Student: The target is a DUF6123 family protein from Bacillaceae, possibly just one domain of it: MHIDSTGNYIEFLSSKGIHLTENHIAFIYFGKKYTDSEEEVVNVAIETTLKVQVKFEGSYYIALLEAMKQAGVENYFEAKRFVQKNRIVPKTLHREKQPQNSI

The starting nanobody is: QVQLVESGGGLVQAGGSLRLSCAASGSISGTLSVGWYRQAPGKQRELVATITSSGSTYYADSVKGRFTISRDNAKNTVYLQMNSLKPEDTAVYYCRHVLLEGRRLDSYWGQGTQVTVSS

The two are predicted to dock like this:
């Protein structure tokens, strides 16, 4: 089960201690309108941005929405598959070990 | 590998104008958005303006009507035209490209350029 509404998703994040500012929320809806994205797709973009950036980052969020729109993503499951297929994961997870002049 | 170089910062009197440039080297063909951010001393970095791959723009309320983001694809450069500058615009300004590289959504930051607006 997943949350269909962006408003309900924002409330859910608040219940988990993640409080988006009024400016973040305004930017979320700007991105939704710009890309003409379904709320389920917007919710995946918010979730992914928070995971990858550790905080809400508007420029990353809207780039992700645009990438999903260009790929024809129209619902929650397609959005989750897009994220998995494109290996959109936290960078620290991929660069936990950074060799510098190691053997 | 993408490198971003900001330029155009400096000291300007209130009411003045500056144009910041963000020149990119390397392949930026996958860029989906470019943002200008600023960070004043003791404050968190904030998004000031963004331009999407289709040319749609967004501005923070504090700069609407005064700042304009634009790009010149031939020069791989994004600009921030800053008019009617105020002392509260004093900050280091950074550009950020977010782009799809193969199957990854990556981002790059410039080193920043100082803008100082004197009263």

Tutor: All the structures and outcomes we discuss are model predictions, and none has been tested experimentally.

Student: The first candidate is Y58F/L105F, numbering sequentially along each chain. Binder Tyr58 in CDR2 rests on target Phe27 and Phe30, and Leu105 in CDR3 on target Tyr60, Leu64 and Ile88. How does it stack up against its parent, the starting design?

Tutor: Far behind in predicted binding, so both replacements are dropped. No reliable pose emerges, and we cannot tell whether the lost hydroxyl, the added ring or both are responsible.

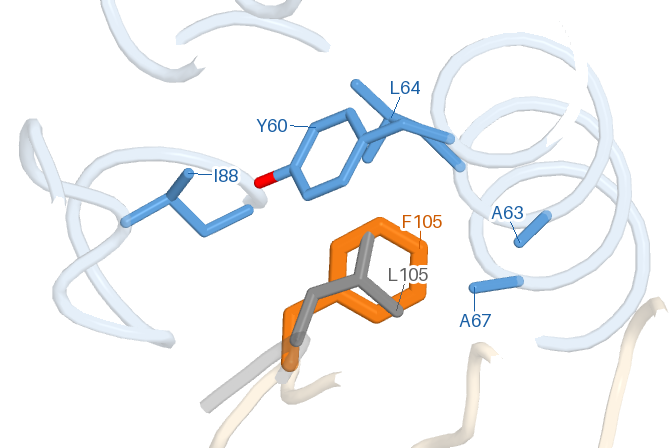
L105F near target Tyr60, Leu64 and Ile88, with the old side chain gray, the new one orange and target residues blue. These views use one predicted model apiece and draw its polar contacts as dashes; the description keeps to bonds found in a majority of the models.

Student: Binder Val98 in CDR3 lies against target Ser59, Tyr60 and Ala63. Can V98D be regarded as beneficial?

Tutor: Yes, it is predicted to be, and it becomes the parent. Aspartate keeps those contacts and adds hydrogen bonds to target Ser59 and the backbone of Tyr60. A compact carboxylate probably satisfies polar groups that valine can only cover.

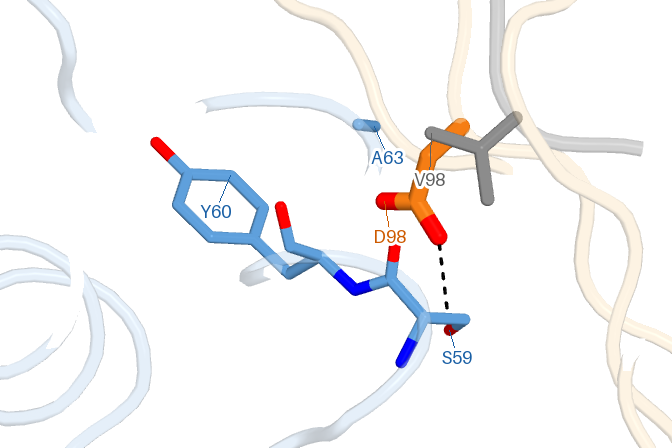
V98D with target Ser59, Tyr60 and Ala63.

Student: Binder Ser56 in CDR2 sits against target Phe30 and Tyr34. Is S56G likely to harm binding?

Tutor: Yes, it is predicted to be harmful, so serine stays. Glycine makes a backbone hydrogen bond to target Tyr34 but gives up the packing on both rings. That loss, perhaps with a floppier loop, may outweigh the new bond.

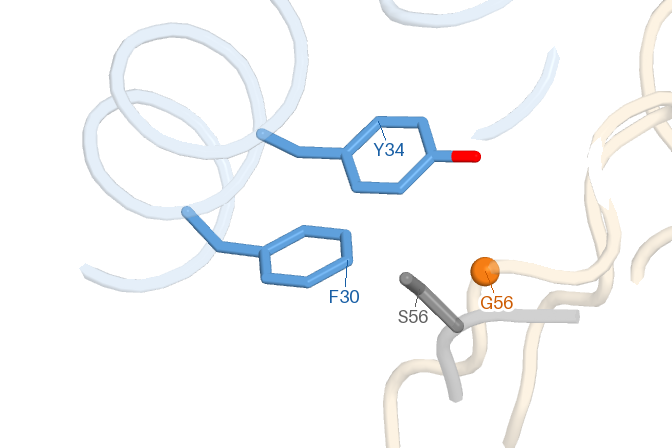
S56G beside target Phe30 and Tyr34.

Student: In CDR1, binder Ser33 hydrogen-bonds to the backbone of target Ser59. How does S33A compare with the parent?

Tutor: It falls far behind in the prediction and is discarded. Alanine touches target Ala63 but has no hydroxyl for that bond, and binder Asp98 also loses its bond to the target's Tyr60 backbone. A polar group here seems to support the neighboring hydrogen bonds too.

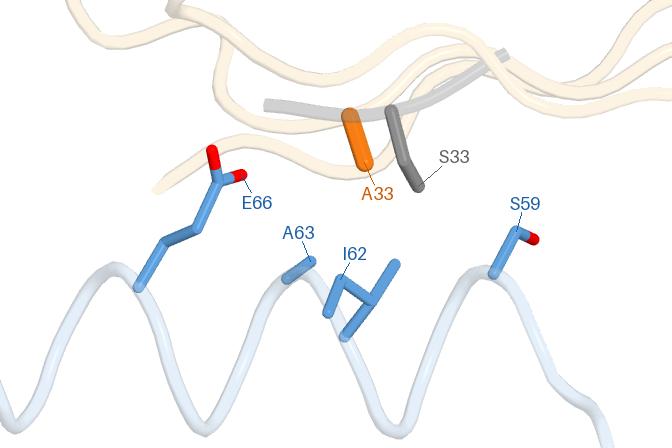
S33A among target Ser59, Ile62, Ala63 and Glu66.

Student: Next door, binder Leu32 covers target Ala63, Glu66 and Ala67. Can L32S be considered helpful?

Tutor: No, it is predicted to be strongly detrimental, and we keep leucine. Serine makes no lasting contact with the target. The small alanines leave a shallow nonpolar patch on the helix, which serine is probably too short and polar to cover.

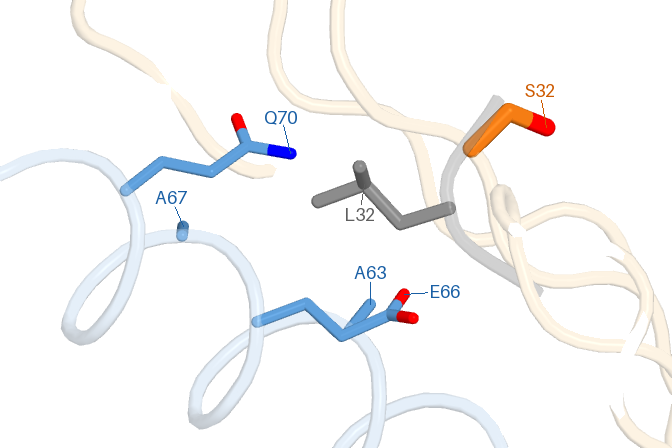
L32S facing target Ala63, Glu66, Ala67 and Gln70.

Student: Is L32M, at that same patch, likely to hurt?

Tutor: Yes, binding is expected to weaken, though less than with serine, and leucine stays. Methionine reaches the same target residues, while binder Leu100 loses its contact with target Ala67. Being hydrophobic is apparently not enough, and leucine's branched, less flexible shape may fit better.

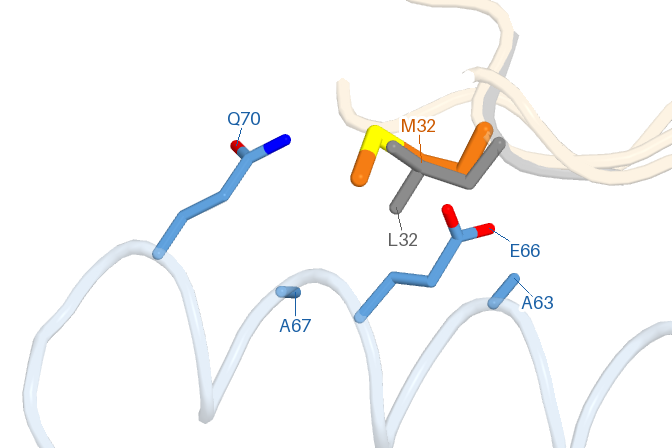
L32M facing target Ala63, Glu66, Ala67 and Gln70.

Student: Binder Ser54 in CDR2 leans on target Tyr34. How does S54R stack up?

Tutor: Ahead in predicted binding, so it joins V98D in the parent. Arginine keeps that packing, hydrogen-bonds to both the side chain and backbone of target Tyr34, and forms a salt bridge with target Glu66. Its reach and positive charge plausibly let it tie these two helices to the binder.

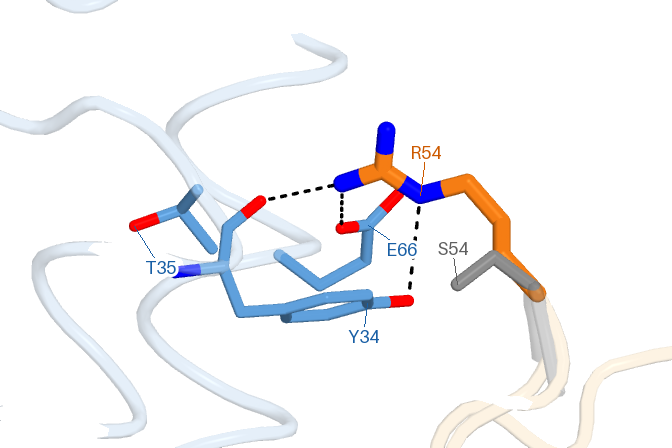
S54R with target Tyr34, Thr35 and Glu66.

Student: In CDR3, binder Asp98 touches target Ser59 and Tyr60, bonding to the latter's backbone, and Leu100 rests on target Ala67. Can D98G/L100Y be regarded as beneficial?

Tutor: No, the pair is predicted to be very detrimental and is dropped. Tyrosine reaches target Ala67, Phe82 and Asn86, but glycine only grazes the surface. The pose shifts, costing binder Ser33 its bond to target Ser59 and binder Arg54 its salt bridge. A lost anchor, added bulk or both could be the cause.

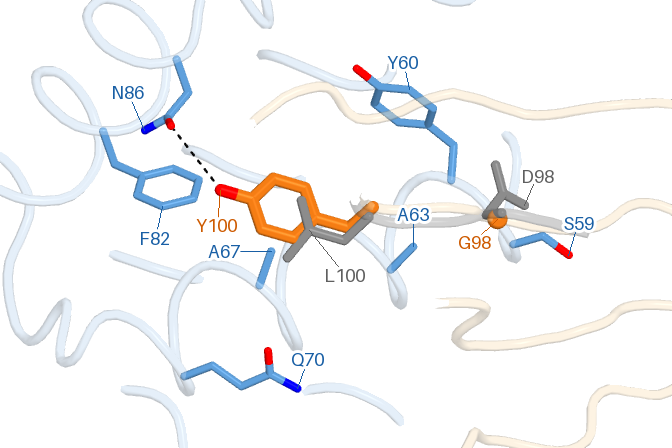
D98G/L100Y with target Ser59, Tyr60, Ala67, Phe82 and Asn86.

Student: Binder Tyr58 lies on target Ala26, Phe27 and Phe30, while Glu101 in CDR3 has no persistent target contact. Is Y58G/E101Q likely to be harmful?

Tutor: No, it is predicted to be beneficial, and both replacements enter the parent. Glycine hardly meets the phenylalanines, and glutamine still makes no stable contact. However, binder Thr50 now packs on target Phe30 and the backbone of binder Leu47 bonds to target Asn23, although binder Arg96 loses its salt bridge to target Glu57. Removing the ring may let this face settle closer, or removing a negative charge may help; neither change is isolated.

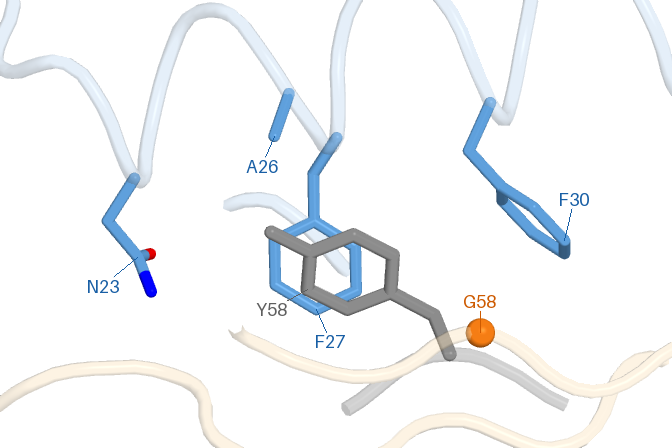
Y58G near target Asn23, Ala26, Phe27 and Phe30.

Student: Binder Thr52 in CDR2 nestles against target Phe30 and Tyr34 and hydrogen-bonds to the tyrosine. How does T52K fare against the parent?

Tutor: Far behind in predicted binding, so threonine stays. There is no trustworthy pose to inspect, but a long, charged lysine may not fit where a short side chain sits snugly against aromatic rings.

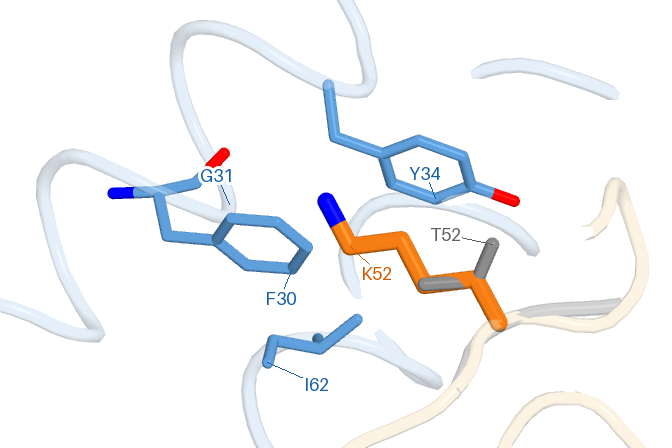
T52K laid onto the parent's pose, near target Phe30, Gly31, Tyr34 and Ile62.

Student: Binder Arg103 in CDR3 bonds to the backbone of target Lys85 and touches Asn86. Can R103W be counted as helpful?

Tutor: No, it is predicted to be inconsequential and is not kept. Tryptophan retains the contact with target Asn86 but loses the hydrogen bond. That bond may contribute little, or the ring may compensate.

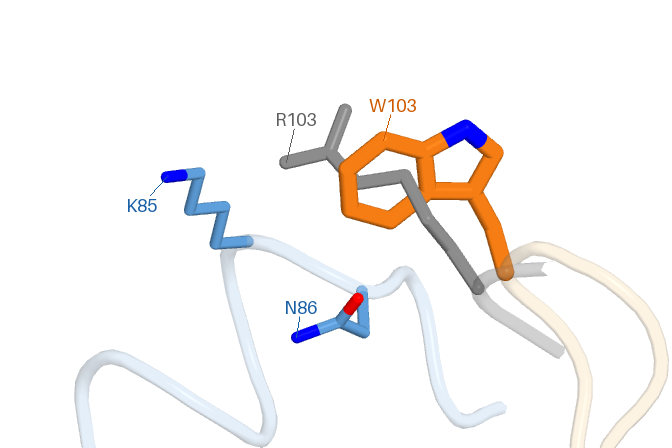
R103W beside target Lys85 and Asn86.

Student: Binder Ser33 still bonds to the target's Ser59 backbone and now packs against Ser59, Ile62 and Ala63. Is S33Y likely to do harm?

Tutor: Yes, severe harm is predicted, and it is discarded. No dependable pose is found. Tyrosine has a hydroxyl too, but at the far end of a ring that is probably too large for this space.

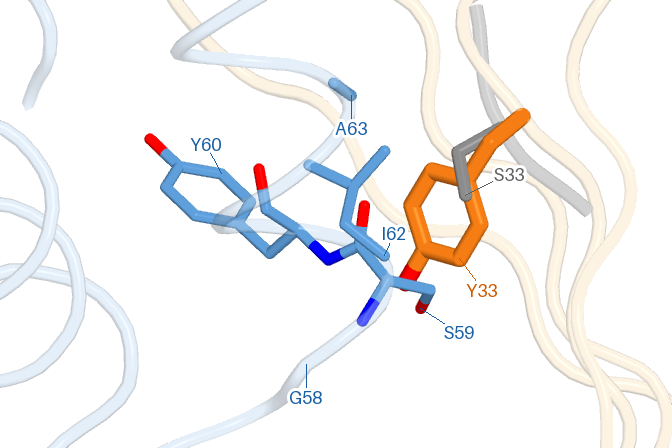
S33Y laid onto the parent's pose, near target Ser59, Ile62 and Ala63.

Student: Binder Gly58 only brushes target Phe27 and Phe30. How does G58A compare?

Tutor: Roughly level in predicted binding, so glycine stays. The methyl group packs on both rings, but other contacts go, including binder Thr50 on target Phe30 and the bond from binder Tyr37 to target Glu57. The gains and losses may cancel.

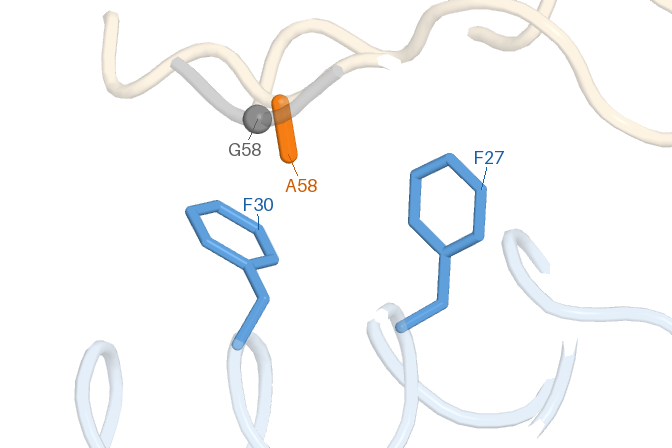
G58A against target Phe27 and Phe30.

Student: Binder Asp98 hydrogen-bonds to target Ser59 and the Tyr60 backbone. Can D98F be regarded as beneficial?

Tutor: No, it is predicted to be highly detrimental, and aspartate stays. Phenylalanine packs on target Ser59, Tyr60 and Ala63 but cannot make those bonds. The pose moves, and binder Tyr37 loses its own bonds to target Ser59. Together with the valine comparison, this suggests that compact hydrogen bonding matters more here than nonpolar surface.

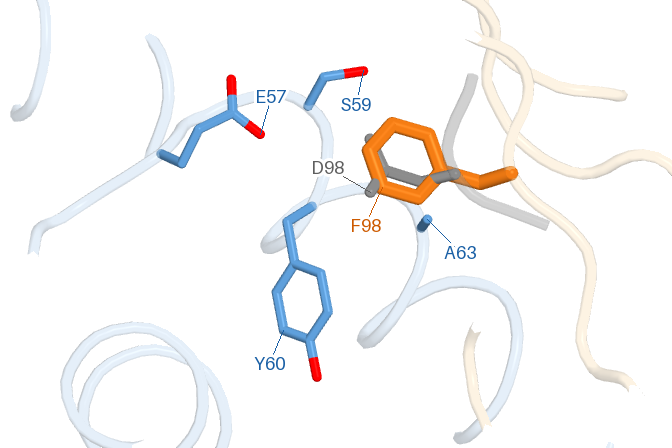
D98F with target Glu57, Ser59, Tyr60 and Ala63.

Student: Is S33N likely to be harmful, given binder Ser33's bond to the target's Ser59 backbone and its packing on Ile62 and Ala63?

Tutor: No, it is likely neutral by the predictions, and the parent is unchanged. Asparagine hydrogen-bonds to target Ser59 and keeps that packing. Binder Tyr37 loses a bond to target Ser59, while binder Arg96 regains its salt bridge to target Glu57. Unlike alanine or tyrosine, asparagine is both compact and polar, which seems to be the requirement.

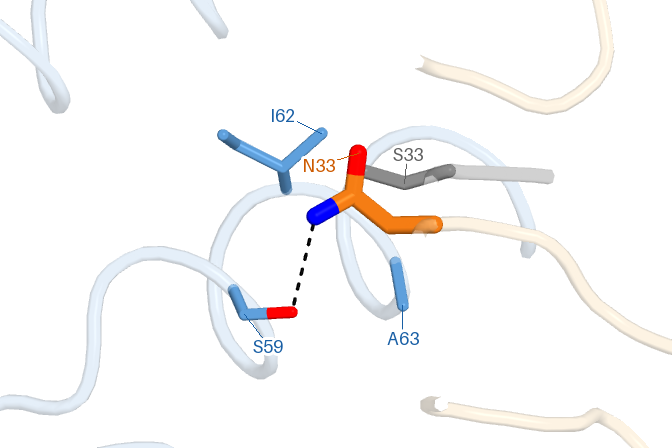
S33N with target Ser59, Ile62 and Ala63.

Student: How does R103E stack up, reversing the charge where binder Arg103 meets the target's Lys85 backbone and Asn86?

Tutor: About even in predicted binding, so arginine remains. Glutamate touches target Asn86 without the backbone bond. With positive, negative and aromatic side chains all faring alike, this position probably contributes little.

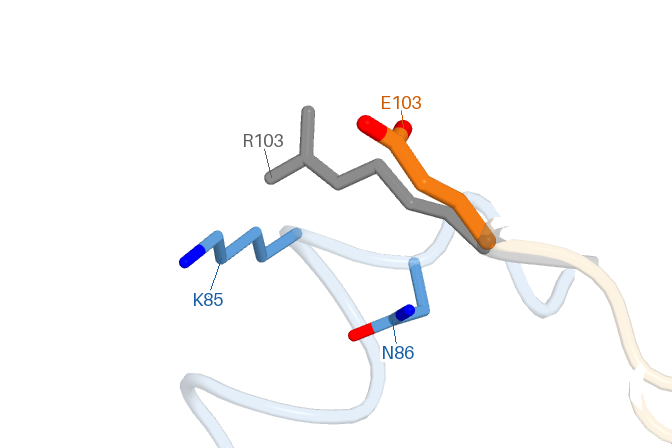
R103E beside target Lys85 and Asn86.

Student: Binder Tyr59 in CDR2 makes only glancing contact with target Phe27. Can Y59M be considered beneficial?

Tutor: No, it is predicted to make no real difference and is not adopted. Methionine skims target Phe27 just as lightly, so there is probably little to gain or lose.

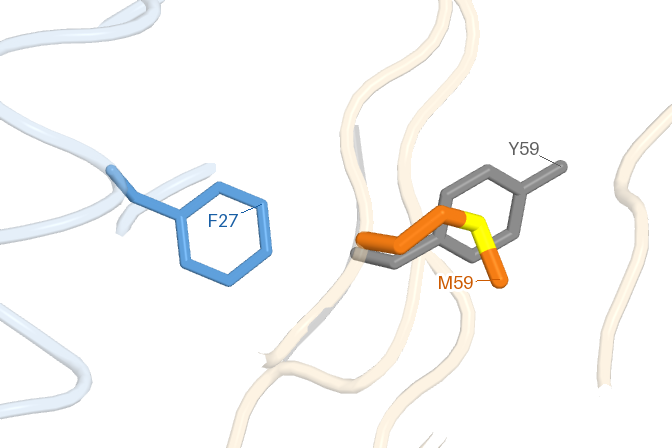
Y59M near target Phe27.

Student: Which design is best overall?

Tutor: The one carrying S54R/Y58G/V98D/E101Q, with a confidently modelled interface and far better predicted binding than the start: QVQLVESGGGLVQAGGSLRLSCAASGSISGTLSVGWYRQAPGKQRELVATITSRGSTGYADSVKGRFTISRDNAKNTVYLQMNSLKPEDTAVYYCRHDLLQGRRLDSYWGQGTQVTVSS

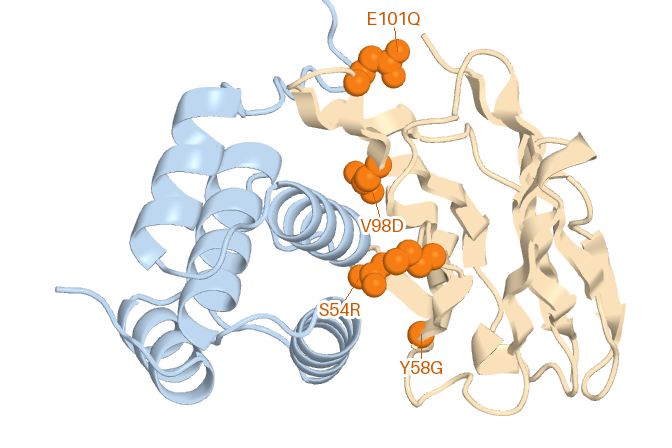
The final complex, with the target pale blue, the binder pale orange and side chains that differ from the start as orange spheres.

Student: What does this target want from a binder?

Tutor: The predictions favor compact hydrogen-bonding side chains around target Ser59 and Tyr60: aspartate at binder position 98, and serine or asparagine at 33. Framework Tyr37, never varied, bonds to the same region. Beside it, target Ala63 and Ala67 are best covered by leucine at binder position 32.

Along target Phe27, Phe30 and Tyr34, they favor small binder residues: threonine at 52, serine at 56, and glycine or alanine at 58, though the gain there cannot be separated from E101Q. Arginine at binder position 54 supplies the reach to link target Tyr34 and Glu66. Binder positions 59 and 103 look tolerant.

They argue against aromatic rings at binder positions 33 and 98, lysine at 52, trimming the side chain at 32 or 56, and losing the polar group at 33.